# Mutating a nanobody against a DUF2849 protein from Enhygromyxa salina

The target was a DUF2849 domain-containing protein from Enhygromyxa salina, possibly a single domain of the full protein. The binder was a 116-residue nanobody (VHH). Residues are numbered sequentially along each chain, without an antibody numbering scheme.

Target sequence: MKLWIITGSATESGAPIYLQTNNRWTHKLSAGHPIASEAERQSLLDAAKAQQRKVCDPYWIEVRRAELGHLAPVSLREKIRAEGPTISLVSTPFSSTTPASRPAAASA

Starting nanobody sequence: EVQLVESGGGQVETGGSLRLSCQASGSTSLIELMAWFRQRPGKEREFVATIRIYSGETTYGSSVKGRFTISRDNAKSTVYLQMNSLKPEDTAVYYCYARLFYSFSWGQGTQVTVSS

Predicted structure:
Amino acid sequence: MKLWIITGSATESGAPIYLQTNNRWTHKLSAGHPIASEAERQSLLDAAKAQQRKVCDPYWIEVRRAELGHLAPVSLREKIRAEGPTISLVSTPFSSTTPASRPAAASA
Amino acid sequence: EVQLVESGGGQVETGGSLRLSCQASGSTSLIELMAWFRQRPGKEREFVATIRIYSGETTYGSSVKGRFTISRDNAKSTVYLQMNSLKPEDTAVYYCYARLFYSFSWGQGTQVTVSS
Repeated sequence: MKLWIITGSATESGAPIYLQTNNRWTHKLSAGHPIASEAERQSLLDAAKAQQRKVCDPYWIEVRRAELGHLAPVSLREKIRAEGPTISLVSTPFSSTTPASRPAAASA
Repeated sequence: EVQLVESGGGQVETGGSLRLSCQASGSTSLIELMAWFRQRPGKEREFVATIRIYSGETTYGSSVKGRFTISRDNAKSTVYLQMNSLKPEDTAVYYCYARLFYSFSWGQGTQVTVSS
């Protein structure tokens, strides 16, 4: 059974975000909303494209339920993207340490 | 790592045009998408335009579609934002953004001011 999740770049920070229910977003892929139908996948992608204040360049990725029921990306690219920069917030260009707006740091 | 430098901001009258540039340096071959965002006074940051580096596919924010054009010069590792028919509502700091395979970077921003 194939599952999907909607992802994109957060408009405020540039960091990866994952669609939850009720047009909410999370930085944790494992807390995202799994989608089991292609029709729902397309409907949610279209809705995400309308949320330009929250997400930039939304797209779907395939996921699976791993051990203990957690969602995990099927592709290595998306696994690395989901796990890489989540430790730190994205920083502003004027000061990489400024707390006000901080894109997540580099890869991995 | 990728560093982004914006240029081309400034003051212009309503109805005028400006062209912003964003030059990328560093690991530019890893860039998958470049984009422009803006933050208007008292408003949240919003997406303006994106370009996918491999396909050239572009998308635009609803408030700028038809007036703004994003383009690229891969030889110079540069993307452009052509802004036409400018309105006072376009006054904002404009930020360049790059998404790489597993990381991302922001430019420092360039101010655009549209006077009536």

The site on the target comprised the segment from S9 to A15, a patch formed by Q52, C56 and D57, and a helix bearing R77, I80 and R81. The starting nanobody met it with all three CDRs and several framework residues.

All structures and effects on binding described here were computed by a predictive model, and none was measured in the laboratory. Each mutant was built on and compared with the best design up to that point, called the reference.

## 1. Y102→H

The CDR3 mutation Y102→H was predicted to be neutral, and the reference was kept. The tyrosine had rested against target I80, whereas the histidine only grazed I80 and P85. The nanobody shifted, bringing its R45 against target F94 and its F104 against target T86 and I87. These gains may have offset the reduced contact with the helix.

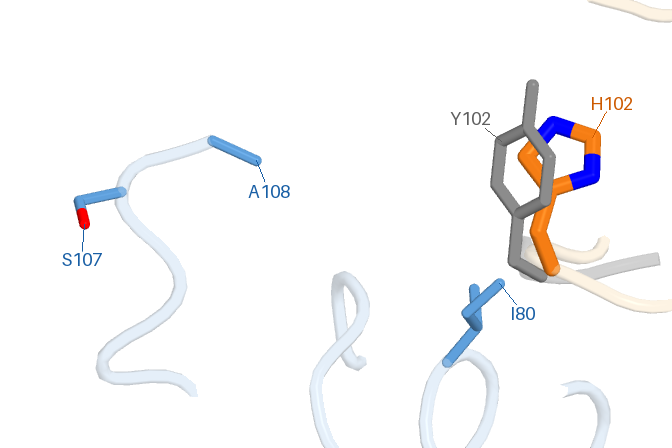
Y102→H near target I80, with the old side chain in gray, the new one in orange and target residues in blue. Only one of the repeated predictions is pictured each time, with dashes for its possible hydrogen bonds; the text goes by what most predictions agree on, which may be fewer bonds.

## 2. F104→W

Predicted affinity increased with F104→W in CDR3, and this mutant became the reference. The phenylalanine had lain against target G14 and A15. In a shifted pose, the tryptophan kept those contacts, reached P16 and T97, and hydrogen-bonded to the backbone of S13. Its larger ring and NH donor probably suited this stretch, where small side chains leave the target backbone accessible.

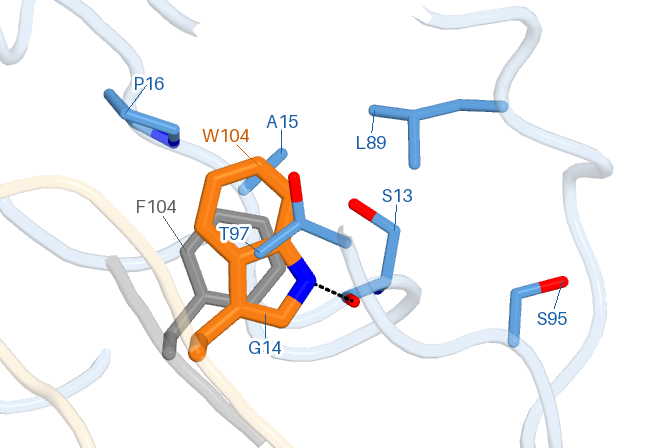
F104→W beside target S13, G14, A15, P16 and T97.

## 3. Y97→F and L100→F

Together, the CDR3 mutations Y97→F and L100→F were predicted to be beneficial, and both were carried forward. Y97 had hydrogen-bonded to target S9 and the G14 backbone; F97, lacking the hydroxyl, made only nonpolar contact with these residues. L100 had skimmed target R81, while F100 lay against A104.

The pose also moved, placing nanobody R45 against target P99 and nanobody Y95 against target T97, with a hydrogen bond to its backbone. The tyrosine's hydrogen bonds thus appeared dispensable, although neither mutation could be credited individually.

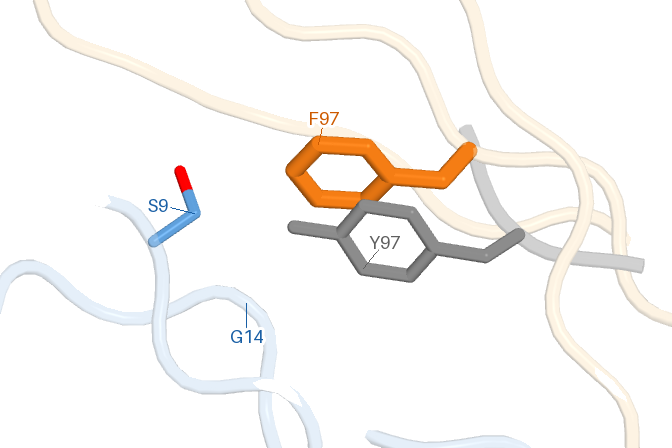
Y97→F with target S9 and G14.

## 4. F100→I and S103→Y

Combining F100→I and S103→Y in CDR3 decreased predicted affinity. F100 had contacted target A104, and S103 had nestled against target R102 and P103, hydrogen-bonding to their backbone. Neither replacement held a consistent contact. As the pose changed, nanobody R45 lost its interactions with target E12 and P99, and nanobody Y95 lost its bond to the target T97 backbone. Looser contact with the target's C-terminal tail may have contributed, but the two mutations were not separated.

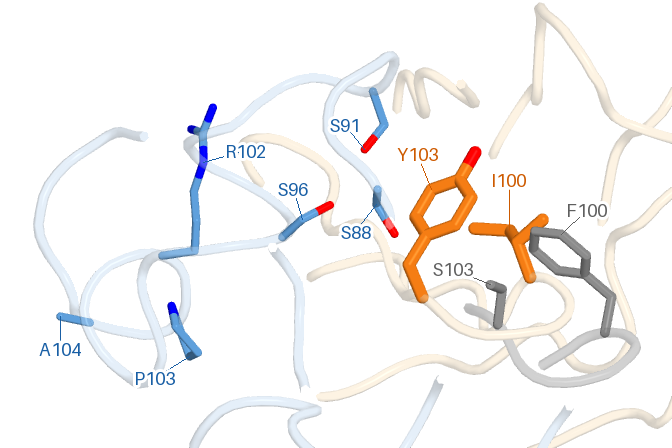
F100→I and S103→Y near target R102, P103 and A104.

## 5. T50→S

The CDR2 mutation T50→S produced a large increase in predicted affinity and gave the new reference. Threonine and serine, which differ by one methyl group, both made only marginal contact with target C56. Elsewhere, nanobody R40 no longer lay near target R53, which may have relieved repulsion between their positive charges. The contacts did not otherwise explain the size of the gain.

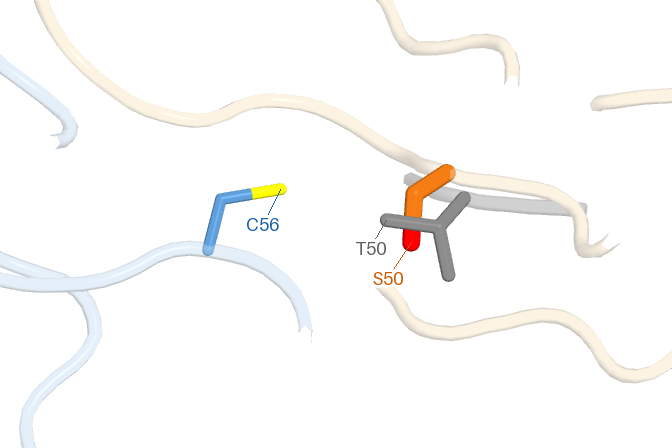
T50→S next to target C56.

## 6. R99→N and Y102→Q

The CDR3 pair R99→N and Y102→Q was predicted to be strongly deleterious. In the reference, R99 formed a salt bridge with target D57, hydrogen-bonded to S9 and lay against Y59 and R81, while Y102 covered target I80 and R81. The mutant could not be placed reliably on the target. Losing the arginine's charge and reach was a plausible cause, though a contribution from Q102 could not be excluded.

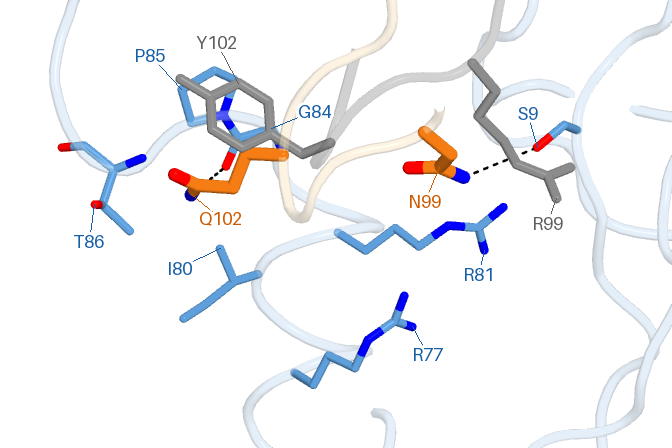
R99→N and Y102→Q with target S9, R77, I80 and R81.

## 7. A35→F

Predicted affinity fell sharply with A35→F in CDR1. The alanine had sat at the edge of contact with target C56, and the phenylalanine mutant yielded no trustworthy arrangement of the complex. The light original contact apparently did not signal room for an aromatic ring, which may have crowded the target or neighbouring nanobody side chains.

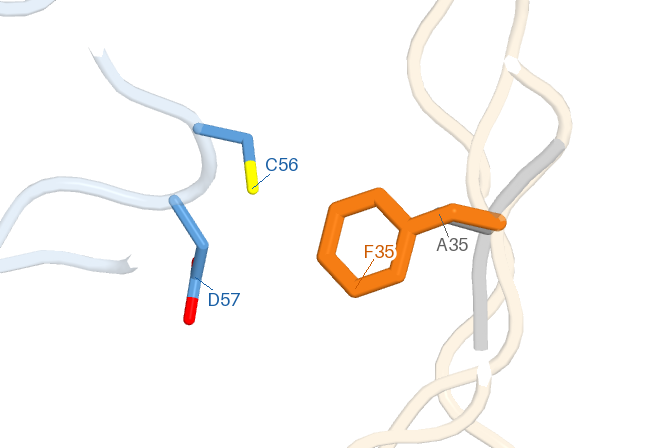
A35→F near target C56 and D57.

## 8. Y102→P

Y102→P left predicted affinity about unchanged and was not adopted. The proline retained the tyrosine's contact with target I80 but not with R81. With a shift in pose, nanobody F101 lost its backbone hydrogen bond to target R77 and came to rest against I80, possibly in compensation. An aromatic ring therefore did not seem essential at this position.

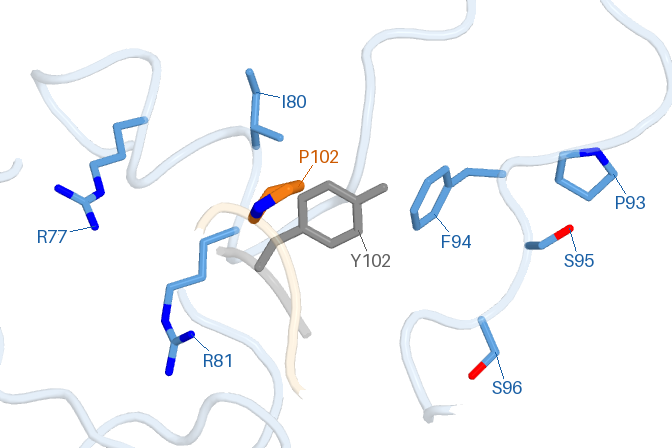
Y102→P alongside target R77, I80 and R81.

## 9. R99→D

On its own, R99→D was predicted to be strongly deleterious. The arginine had engaged target S9, D57, Y59 and R81, and with aspartate the model found no dependable binding mode. An acid might have seemed suited to the nearby positive charges of target R77 and R81. However, it was much shorter and carried the same charge as D57, so it probably replaced a salt bridge with repulsion.

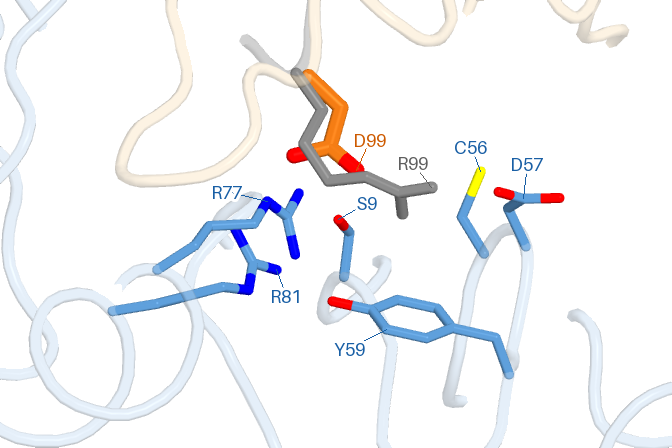
R99→D, with the mutant laid onto the reference pose, near target S9, D57, Y59, R77 and R81.

## 10. S105→E

The CDR3 mutation S105→E was predicted to be neutral, so the reference stood. The serine had only brushed target A100 and S101, whereas the glutamate reached R102 and formed a salt bridge. The pose shifted, and nanobody W106 lost its backbone hydrogen bond to target S101. This exchange may have cancelled out, and a charge pair on a probably flexible tail may have been worth little.

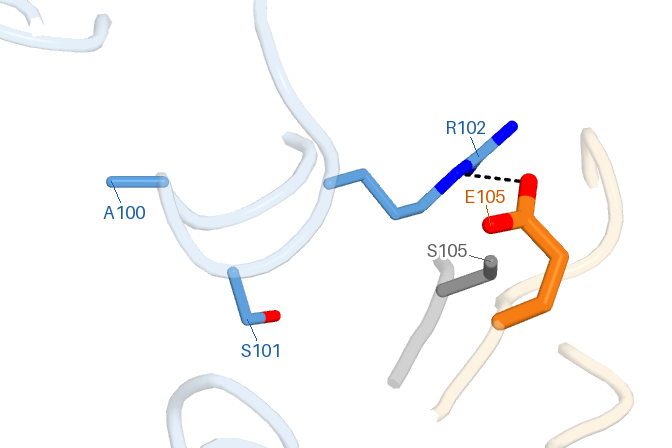
S105→E with target A100, S101 and R102.

## 11. L33→R

A large decrease in predicted affinity followed L33→R in CDR1. The leucine had lain against target D57, but the arginine mutant had no well-defined placement. Although arginine can pair with aspartate, D57 already had salt-bridge partners in nanobody R52 and R99. Another long, positive side chain probably crowded or repelled them.

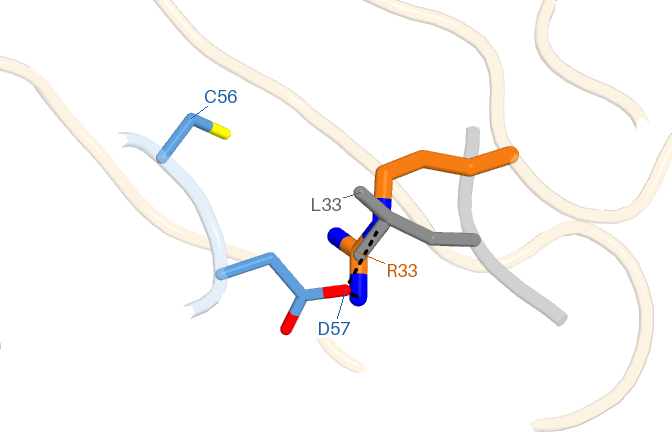
L33→R beside target C56 and D57.

## 12. F97→W

F97→W was predicted to be deleterious. The tryptophan contacted target S9 and G14, as the phenylalanine had. Nanobody R45 and Y95 gained hydrogen bonds to target T97, and nanobody F100 gained contact with target A104, but nanobody R99 no longer lay against target R81. The larger ring may have disturbed the fit around R99 at a cost that the additional tail contacts did not repay.

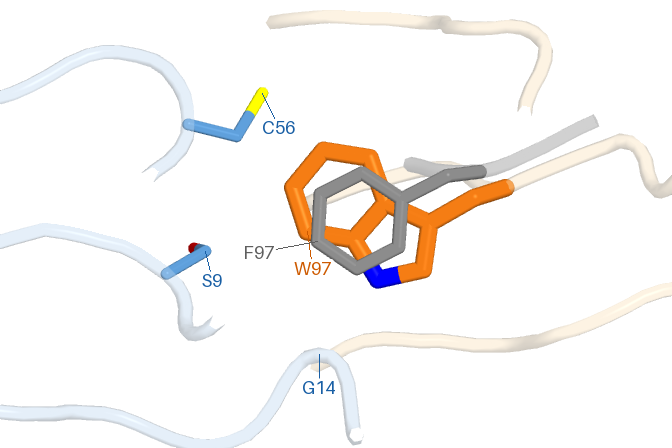
F97→W with target S9, G14 and C56.

## 13. Y102→L

With Y102→L, predicted affinity decreased. The leucine kept the contact with target I80 but lost that with R81, and nanobody F101 lost its backbone hydrogen bond to target R77. Proline had incurred the same losses with a neutral prediction, so these alone did not explain the result. One possible difference was that F101 gained contact with I80 only in the proline mutant.

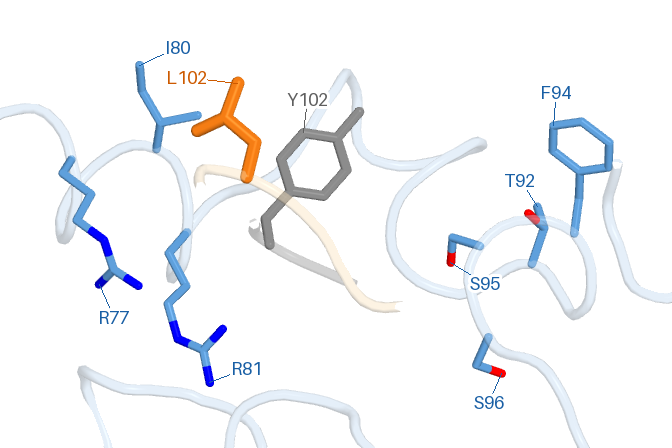
Y102→L alongside target R77, I80 and R81.

## 14. E32→M and S103→I

E32→M in CDR1, together with S103→I in CDR3, greatly decreased predicted affinity. E32 had formed a salt bridge with target R77, while S103 lay only loosely near target R81 and P99 in this reference. Neither new side chain kept a persistent contact.

In the altered pose, nanobody R99 moved away from target R77 and R81, and nanobody F101 lost its backbone bond to R77. Removing the acid may have released the helix, but the effect of I103 was not isolated.

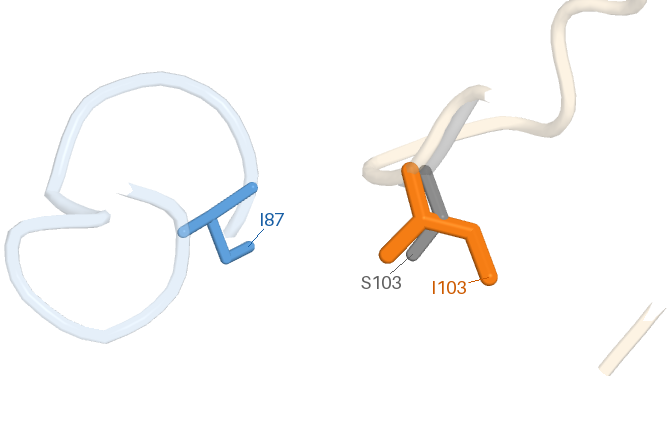
S103→I near target I87, with the reference nanobody laid onto the new pose.

## 15. R52→H and R99→V

The combination of R52→H in CDR2 and R99→V in CDR3 was predicted to be highly deleterious. Both arginines had formed salt bridges with target D57, and without them the position of the nanobody was uncertain. Valine is uncharged and histidine is mostly so at neutral pH, which probably left D57 without a countercharge. The separate importance of R52 remained unresolved.

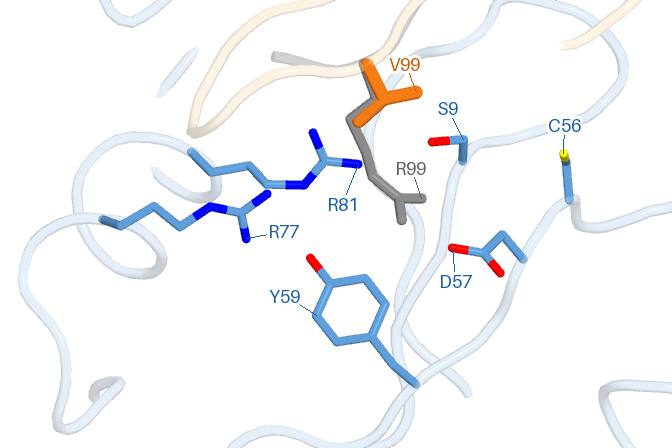
R99→V, with the mutant laid onto the reference pose, near target S9, D57, Y59, R77 and R81.

## 16. R99→I

The single mutation R99→I caused a steep drop in predicted affinity, and no reliable complex was obtained. Isoleucine could offer hydrophobic surface, but neither the arginine's salt bridge to target D57 nor its hydrogen bond to S9. Together with the aspartate result, this suggested that the position needed a long, positively charged hydrogen-bond donor.

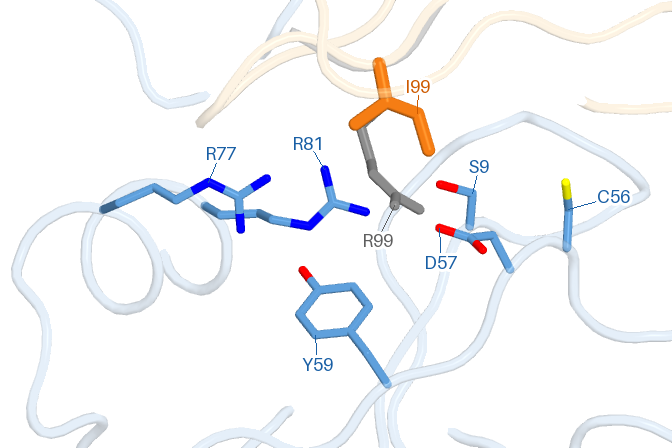
R99→I, with the mutant laid onto the reference pose, near target S9, D57, Y59, R77 and R81.

## 17. F97→S

F97→S was predicted to be strongly deleterious. The phenylalanine had covered target S9 and G14, and the serine mutant could not be positioned with confidence. So small a side chain probably left a gap against this surface. Since tryptophan had also lowered predicted affinity, a six-membered aromatic ring appeared to be the best size of those tried.

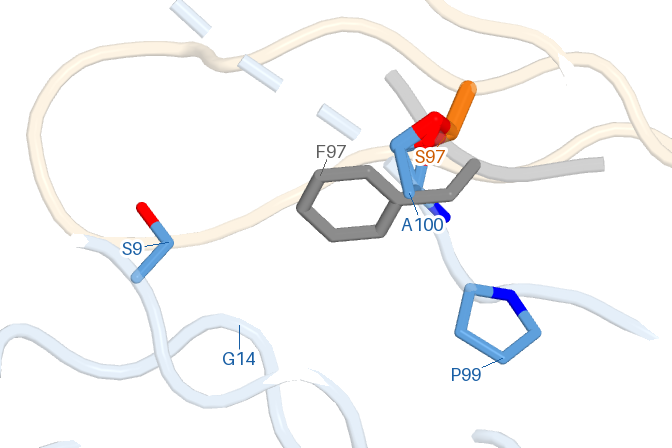
F97→S near target S9 and G14.

## The best design and what the target favors

The best design was mutant 5, which carried T50→S, Y97→F, L100→F and F104→W. Its predicted affinity was much higher than that of the starting nanobody, and its interface was modelled with confidence.

Final nanobody sequence: EVQLVESGGGQVETGGSLRLSCQASGSTSLIELMAWFRQRPGKEREFVASIRIYSGETTYGSSVKGRFTISRDNAKSTVYLQMNSLKPEDTAVYYCFARFFYSWSWGQGTQVTVSS

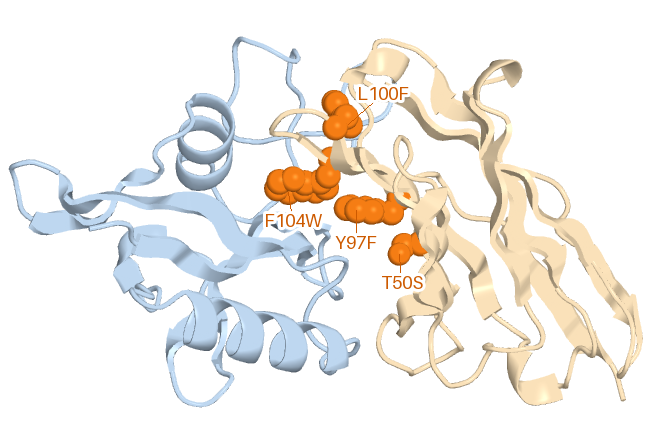
The final complex, with the target in pale blue, the nanobody in pale orange and side chains that differ from the start as orange spheres.

The predictions favored arginine at nanobody position 99, paired with target D57 and hydrogen-bonded to S9, despite the nearby target arginines. Every mutant lacking it was strongly disfavored. Nanobody R52 also paired with D57, and nanobody E32 with target R77; both appeared worth keeping, though each was changed only in a double mutant.

Along target S9 to P16, the predictions favored aromatic side chains of matched size: phenylalanine at nanobody position 97 and tryptophan at 104, alongside the unchanged W106. Near target C56 they favored small residues, namely nanobody A35 and S50. Framework residues F37, R45, F47 and Y60 completed the interface but were not varied. At the target helix, nanobody position 102 tolerated histidine or proline, although nothing tried improved on tyrosine.

The predictions argued against bulk at position 35, arginine at 33, leucine at 102, and either serine or tryptophan at 97. They also disfavored giving up contacts with target D57 or the helix, and new contacts with the target's C-terminal tail were no guarantee of higher predicted affinity.